Client: The target is a GGDEF domain-containing protein from Klebsiella pneumoniae: DLLRLSGMLLTVVGVYKIIERINLLYVDARSQSLKDELTQLPNRRFFIDTIREKSGHALGLMILDIDFFKKINDSWGHLVGDEVLFSLGKQLAKLTSEQVQPARIGGEAFAIIVDGLSE

The starting nanobody is: EVQLVESGGGLVQPGGSLRLSCAASGRTSGINQMAWFRQAPGQEREFVAGINFVLDFTLYADSVRGRFTNSRDNSKNTLYLQMNSLRAEDTAVYYCAASSSLLLSRLRSEPSYAYWGQGTLVTVSS

Here is the predicted structure of the unmutated complex.
């Protein structure tokens, strides 16, 4: 009886610890679900959610696509292509401001949301 | 539900420093932006500083830029406001607020914040 109670208590504590860790992992995963893993820019989901949040209001939108990106991958390999995307993402991230929110919305496609223009 | 509890307010001399804390608890997974607002007697509540956690972007009101620093402890789910070089006009009740908004243009927008703390009083007096 004492051995069974000890085993039941250890099991309850173990389950509680697992549930707590799952909650923490869920919070982390949800936070990262809005960022592109390669460029660390906001991803397509962030972009769509942001557009929906501003539904019915004026937004500026710019779409960027890398010309010849398939050719870069074919000629230099996907690792070089990833470095091109990473570098572009870093440059676009510098544009982030109260009014300007860049995102990667596709494999070689980026978007810039322009919002809150006061002038 | 999300609960926000501010602490760290008090009485300080001009030129002094205080550090405010805002502990967030509950269902915080949907919170993307948090901010500090303040309200002095007879004044409207005004934006002080805010942060977007997805973009790692921090915005300050002009009146506090260079003196206040907003930061977060990810492990403690806590937002901090370090207030340096305090002035008499910084006297106010400081509120922590949280929002699910993703738009940086909403960082300073008081109506965009769904969750608010009770406030902590900061008094700057000689």
């Amino acid at each position: 009886d004492l051995l069974r109670l000890s085993g039941m208590l250890l099991t309850v504590v173990g389950v509680y610890k697992i549930i707590e860790r799952i909650n923490l992992l869920y919070v982390d995963a949800r936070s990262q679900s809005l960022k592109d893993e390669l460029t660390q820019l906001p991803n397509r989901r962030f972009f769509i959610d942001t557009i929906r949040e501003k539904s019915g209001h004026a937004l500026g939108l710019m779409i960027l696509d890398i010309d010849f990106f398939k050719k870069i991958n074919d000629s230099w390999g996907h690792l070089v292509g990833d470095e091109v995307l990473f570098s572009l993402g870093k440059q676009l991230a510098k544009l982030t401001s109260e009014q300007v929110q860049p995102a990667r919305i596709g494999g070689e496609a980026f978007a810039i949301i322009v919002d809150g223009l006061s002038e | 539900e999300v609960q926000l509890v501010e602490s760290g307010g008090g009485l300080v001399q001009p030129g002094g420093s205080l550090r405010l804390s805002c502990a967030a608890s509950g269902r915080t997974s949907g919170i993307n932006q948090m901010a500090w607002f303040r309200q002095a007697p007879g004044q409207e509540r005004e934006f002080v500083a805010g942060i977007n956690f997805v973009l790692d972007f921090t915005l300050y009101a002009d009146s506090v830029r260079g003196r206040f620093t907003n930061s977060r402890d990810n492990s403690k789910n806590t937002l901090y406001l370090q207030m340096n070089s305090l002035r008499a006009e910084d006297t106010a009740v400081y509120y922590c607020a949280a929002s699910s908004s993703l738009l940086l243009s909403r960082l300073r927008s008081e109506p965009s914040y769904a969750y608010w703390g009770q406030g902590t009083l900061v008094t700057v007096s000689s």

Consultant: The structures and binding effects we discuss are all model predictions, so experiments might show something different.

Client: With each chain numbered sequentially, the first step is S101G in the nanobody's CDR3. What happens?

Consultant: The swap is predicted to be neutral, so the starting design remains the current lead. Ser101 hydrogen-bonds to the target's Glu53, which glycine, lacking a hydroxyl, only grazes. Binder Leu103 also loses contact with target Lys54, and binder Arg106 loses its salt bridge to Glu53. The contacts don't explain why these losses cost so little.

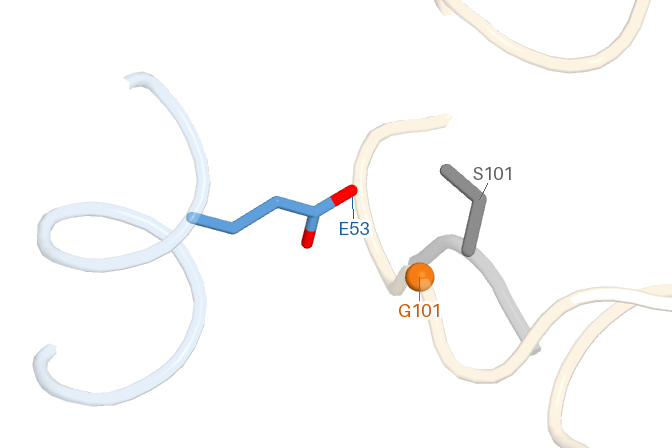
S101G beside target Glu53, with the old side chain in gray, the new residue in orange and the target in blue. Each close-up shows one of several predicted models, with close polar atoms joined by dashes; the description keeps to bonds found in a majority of the models.

Client: What about N52Q in CDR2?

Consultant: Predicted binding is stronger, and this becomes the current lead. Asn52 has no stable target contact, while glutamine, one methylene longer, just reaches target Phe46. That reach may help, though so light a touch is a thin explanation. The gain comes despite losing the salt bridge between binder Arg106 and target Glu53.

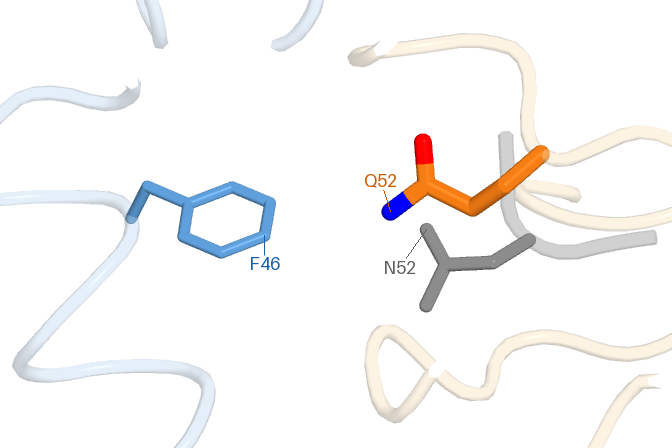
N52Q with target Phe46.

Client: And L55K, S101F and L104F together?

Consultant: They score far below the current lead and are dropped. Beforehand, Leu55 rests against target Pro42, Ser101 hydrogen-bonds to target Glu53, and Leu104 lies against target Ser97, Glu98 and Gln101. The variant has no reliable placement, so its contacts are unknown. Two new aromatic rings could crowd the CDR3 interface, but no single swap can be blamed.

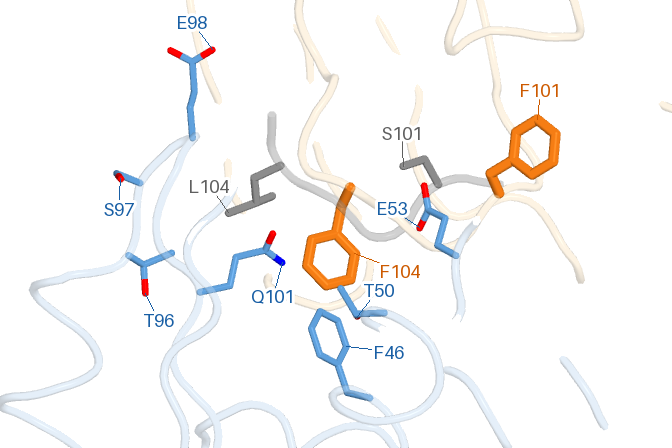
L104F and S101F laid onto the earlier pose, near target Phe46, Glu53, Glu98 and Gln101.

Client: How do S29T and N32G in CDR1 fare with S105E in CDR3?

Consultant: The calculation strongly disfavors them, so the current lead stays. Ser29 touches target Val27, and Asn32 has no regular partner. Ser105 hydrogen-bonds to target Asp115 and pairs backbone to backbone with target Glu98. Glutamate between those acids could be repelled, but that is an inference, with three swaps at once and no trustworthy pose.

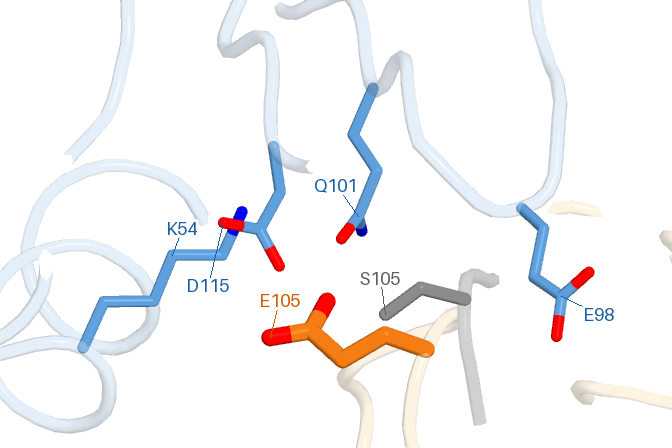
S105E among target Lys54, Glu98, Gln101 and Asp115.

Client: What does F57L do in CDR2?

Consultant: It is predicted to weaken binding, and Phe57 is kept. The ring lies against target Thr96 and Ser97, whereas leucine only brushes Thr96. A broad, flat side chain probably covers this loop better. Binder Arg106 regains its salt bridge to target Glu53, and binder Arg108 settles against target Glu98, without making up the difference.

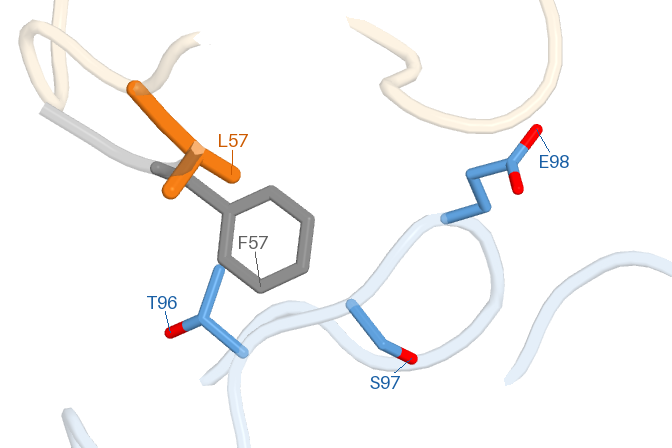
F57L beside target Thr96, Ser97 and Glu98.

Client: The next step is Q33A in CDR1.

Consultant: Predicted binding is essentially unchanged, and the swap isn't carried forward. Neither glutamine nor alanine makes a lasting target contact here, which fits that outcome. Binder Arg108 again gains packing against target Glu98, with no evident benefit.

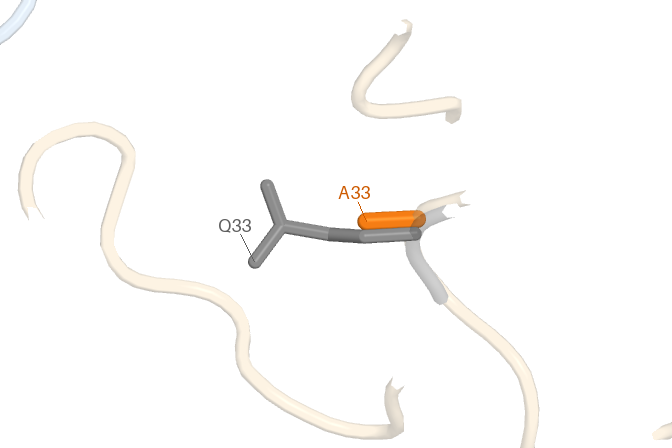
Q33A, with no target residue close enough to draw.

Client: Suppose I31T in CDR1 is combined with F53L and L55T in CDR2.

Consultant: That is predicted to be beneficial, and all three enter the current lead. Position 31 has no steady contact before or after. Leu53 lightly meets target Ser31, where Phe53 had no consistent partner, and the smaller Thr55 keeps leucine's contact with target Pro42. Binder Gln52 now sits against target Phe46, while binder Val54 loses its backbone hydrogen bond to target Lys35. CDR2 may be seated better, but the credit belongs to the group.

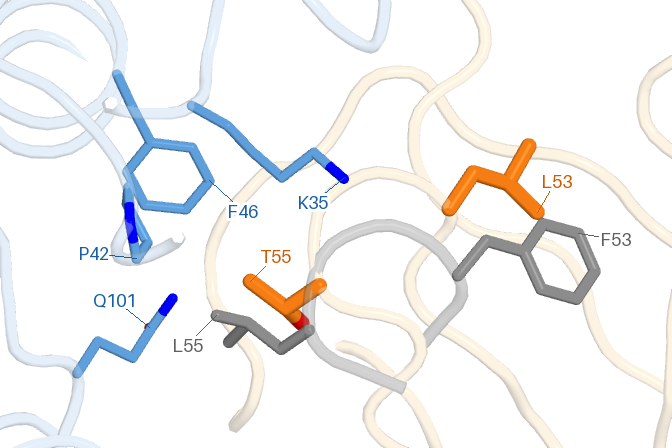
L55T and F53L with target Lys35, Pro42, Phe46 and Gln101.

Client: What comes of T31I, Q33N and Q52N?

Consultant: Predicted binding is much weaker, so none is kept. Positions 31 and 33 lack stable target contacts in either version, while shortening Gln52 removes its contact with target Phe46. Binder Leu103 gains contact with target Lys54, but binder Arg106 also comes near that lysine, bringing like charges together. Losing Gln52 is a plausible cause, given the earlier N52Q result, although this step doesn't isolate it.

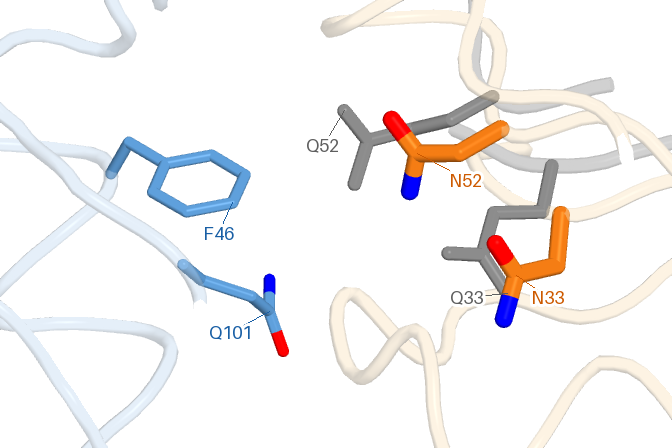
Q52N and Q33N with target Phe46 and Gln101.

Client: Now take L102R, S109D and S112A, all in CDR3.

Consultant: The set is favored by the calculation and becomes the current lead. Like leucine, Arg102 lies against target Phe46, Asp49 and Thr50 and makes backbone hydrogen bonds to Glu53 and Gln101, but it adds a salt bridge to Asp49. Its hydrocarbon stem and charged tip seem suited to a helix bearing both a ring and an acid. Positions 109 and 112 have no steady contacts either way, though they could contribute indirectly.

Elsewhere, binder Val54 gains contact with target Lys35, binder Leu103 trades target Thr50 for His57, and binder Ser105 hydrogen-bonds to that histidine.

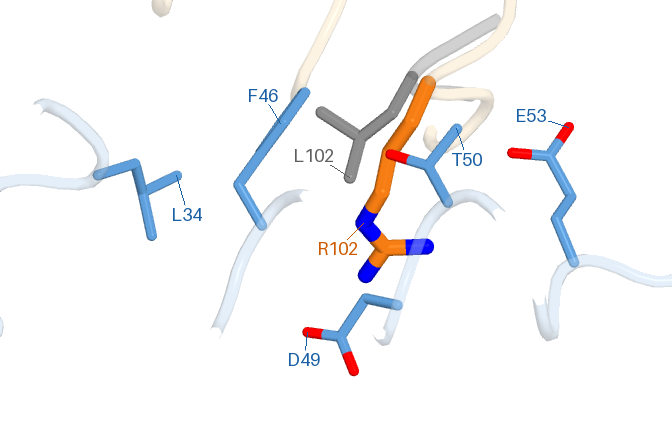
L102R with target Leu34, Phe46, Asp49, Thr50 and Glu53.

Client: How does Q52L compare?

Consultant: It scores far below the current lead, which keeps Gln52. Glutamine leans on target Phe46, but with leucine the nanobody cannot be placed with confidence. Leucine might seem a natural partner for a ring, so the result suggests that this position needs something beyond hydrophobicity, perhaps glutamine's reach and polar end.

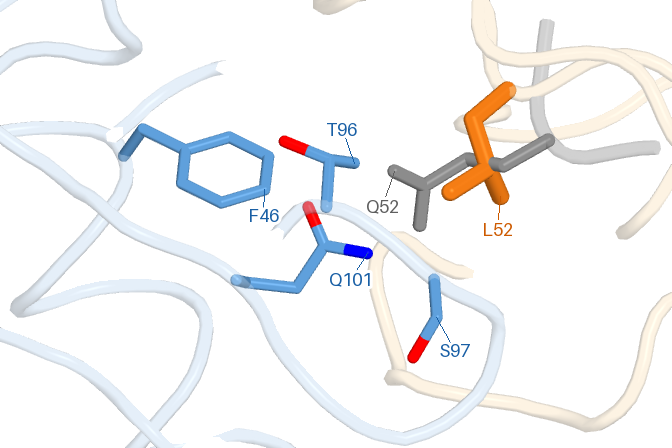
Q52L near target Phe46, Thr96, Ser97 and Gln101.

Client: And R108K in CDR3?

Consultant: This one is predicted to be neutral, so Arg108 stays. Both side chains form a salt bridge with target Glu98. A positive charge on a long, flexible arm appears sufficient, with no special need for arginine's guanidinium group.

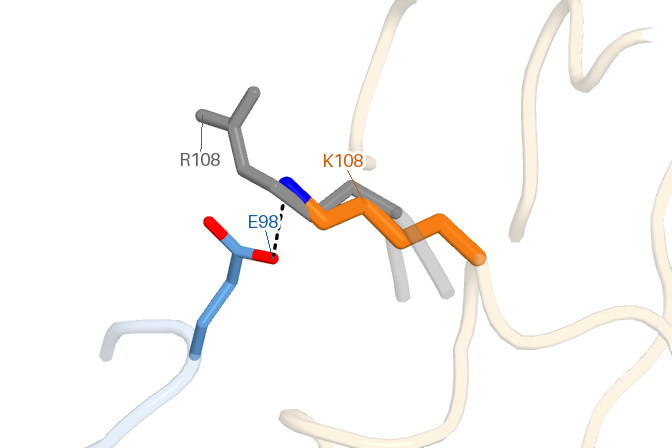
R108K beside target Glu98.

Client: What happens with Q52V?

Consultant: It is predicted to be strongly deleterious and is set aside. No dependable pose emerges to show what replaces the contact between Gln52 and target Phe46. Valine is short and branches near the backbone. Since asparagine and leucine also fare worse, I infer that neither an amide alone nor a greasy side chain substitutes for glutamine's length and shape.

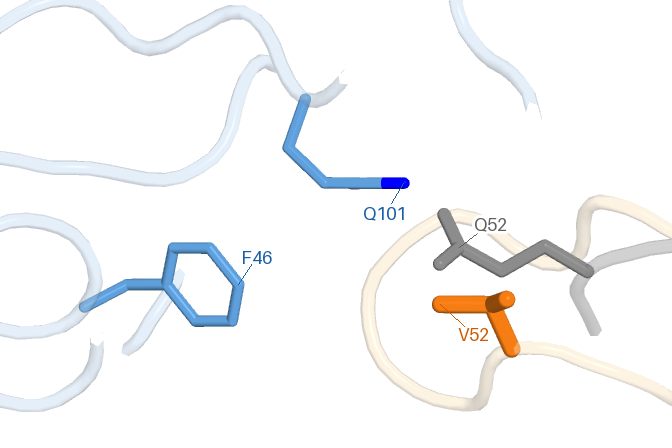
Q52V with target Phe46 and Gln101.

Client: What about L59A in the binder's CDR2?

Consultant: That swap is predicted to weaken binding greatly, so the leucine stays. Binder Leu59 rests against target Glu98, which alanine scarcely reaches. Binder Gln52 also loses its packing with target Phe46. The leucine may both cover the nonpolar part of the glutamate and help hold CDR2 in position.

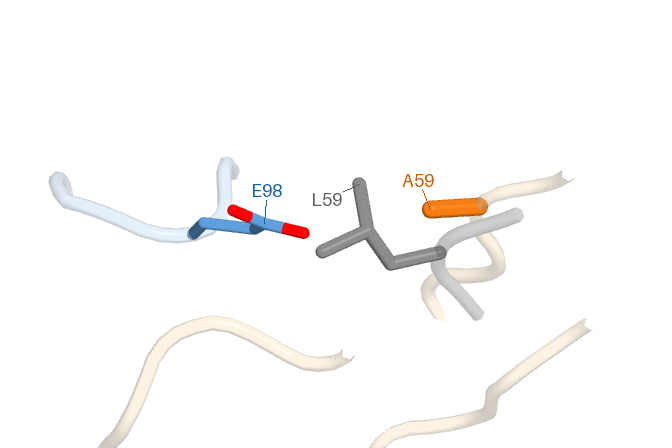
L59A beside target Glu98.

Client: How does a step with V54Q, L104R and R108H turn out?

Consultant: It is heavily disfavored by the calculation, and the current lead stands. Val54 nestles against target Leu34, Lys35 and Phe46, Leu104 lies along target Ser97, Glu98 and Gln101, and Arg108 pairs with Glu98. The variant yields no credible pose. Two hydrophobic side chains become longer and polar, and histidine is mostly uncharged, so any of the three could be responsible.

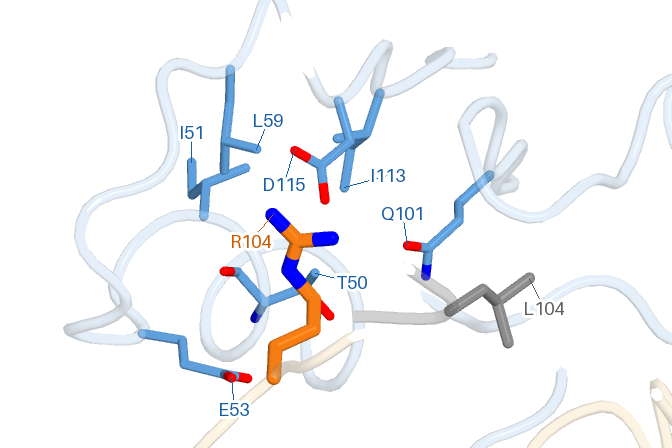
L104R laid onto the earlier pose, near target Thr50, Glu53, Leu59, Gln101 and Asp115.

Client: And V54P, F57M and S100D?

Consultant: Together they score far below the current lead and are discarded. Pro54 keeps valine's contacts with target Leu34 and Phe46 but loses Lys35. Met57 keeps target Thr96 but loses Ser97. Ser100 skims target Glu53, whereas Asp100 has no stable contact, possibly because the acids repel. Binder Leu103 also parts from target Leu59, although binder Arg108 gains packing with target Glu98. The losses may add up, but their shares can't be separated.

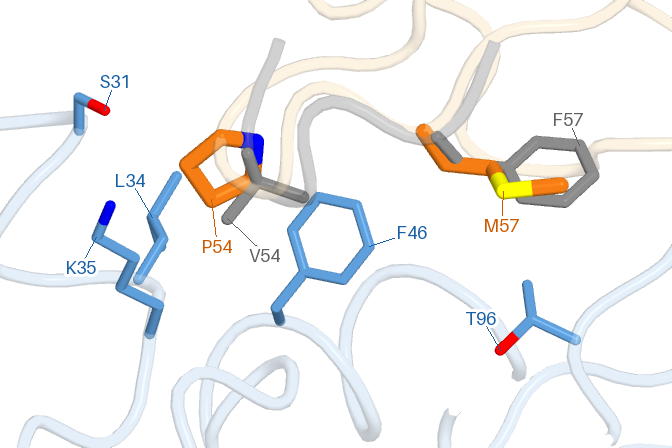
V54P and F57M, with the old binder laid onto the new pose, near target Leu34, Lys35, Phe46 and Thr96.

Client: What do F57W, L103N and R108M give?

Consultant: Predicted binding is far weaker, and they aren't adopted. In the current lead, Phe57 covers target Thr96 and Ser97, Leu103 fits against target Glu53, His57 and Leu59, and Arg108 bridges to target Glu98. The variant's placement is too uncertain to read contacts from. Tryptophan adds bulk, asparagine removes hydrophobic surface and methionine cannot form a salt bridge, all possible causes.

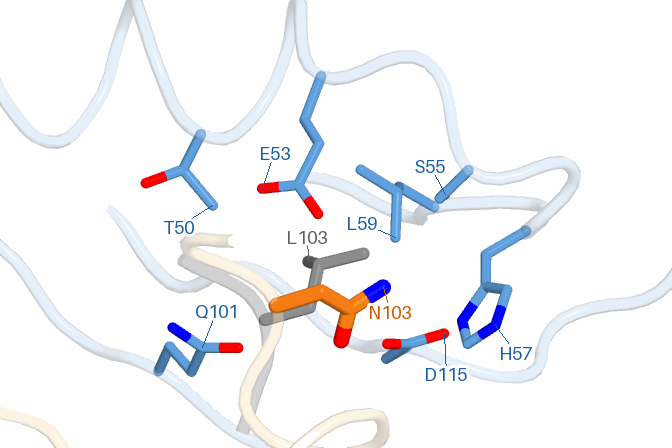
L103N laid onto the earlier pose, near target Glu53, Ser55, His57 and Leu59.

Client: Which design is best overall?

Consultant: The one carrying I31T, N52Q, F53L, L55T, L102R, S109D and S112A. It scores far above the start, and its interface is predicted with confidence.

Its sequence is: EVQLVESGGGLVQPGGSLRLSCAASGRTSGTNQMAWFRQAPGQEREFVAGIQLVTDFTLYADSVRGRFTNSRDNSKNTLYLQMNSLRAEDTAVYYCAASSSRLLSRLRDEPAYAYWGQGTLVTVSS

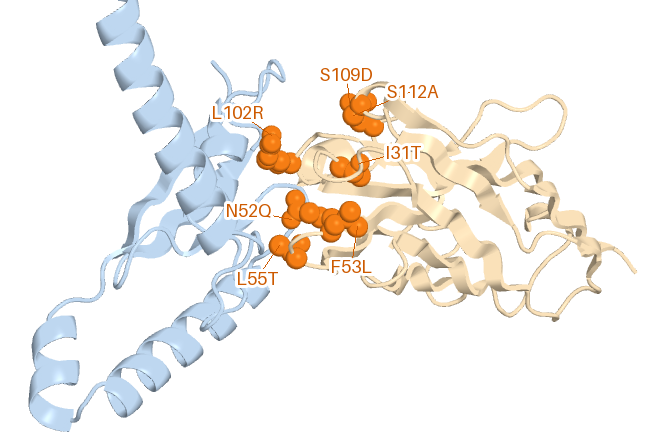
The final complex, with the target in pale blue, the binder in pale orange and the side chains that differ from the start as orange spheres.

Client: So what does this target want from a binder?

Consultant: The predictions favor an interface carried by CDR2 and CDR3. In CDR2, single swaps support glutamine at 52 against target Phe46, phenylalanine at 57 over target Thr96 and Ser97, and leucine at 59 against target Glu98. Val54 sits by target Leu34, Lys35 and Phe46, and either threonine or leucine at 55 can meet target Pro42.

In CDR3, the favored design has Arg102 along the target helix, paired with Asp49, and leucines at 103 and 104. A small hydrogen-bonding serine at 105 serves target His57 and Asp115. These preferences rest on combined swaps, so they are less certain. Either arginine or lysine at 108 suits target Glu98, and position 101 tolerates glycine in the starting design.

The predictions argue against shorter or purely hydrophobic replacements for Gln52, and against trimming binder Phe57 or Leu59. More tentatively, they argue against adding acids near the target's acids, removing the charge at 108, or putting polar or bulkier side chains in place of Val54, Leu103 and Leu104.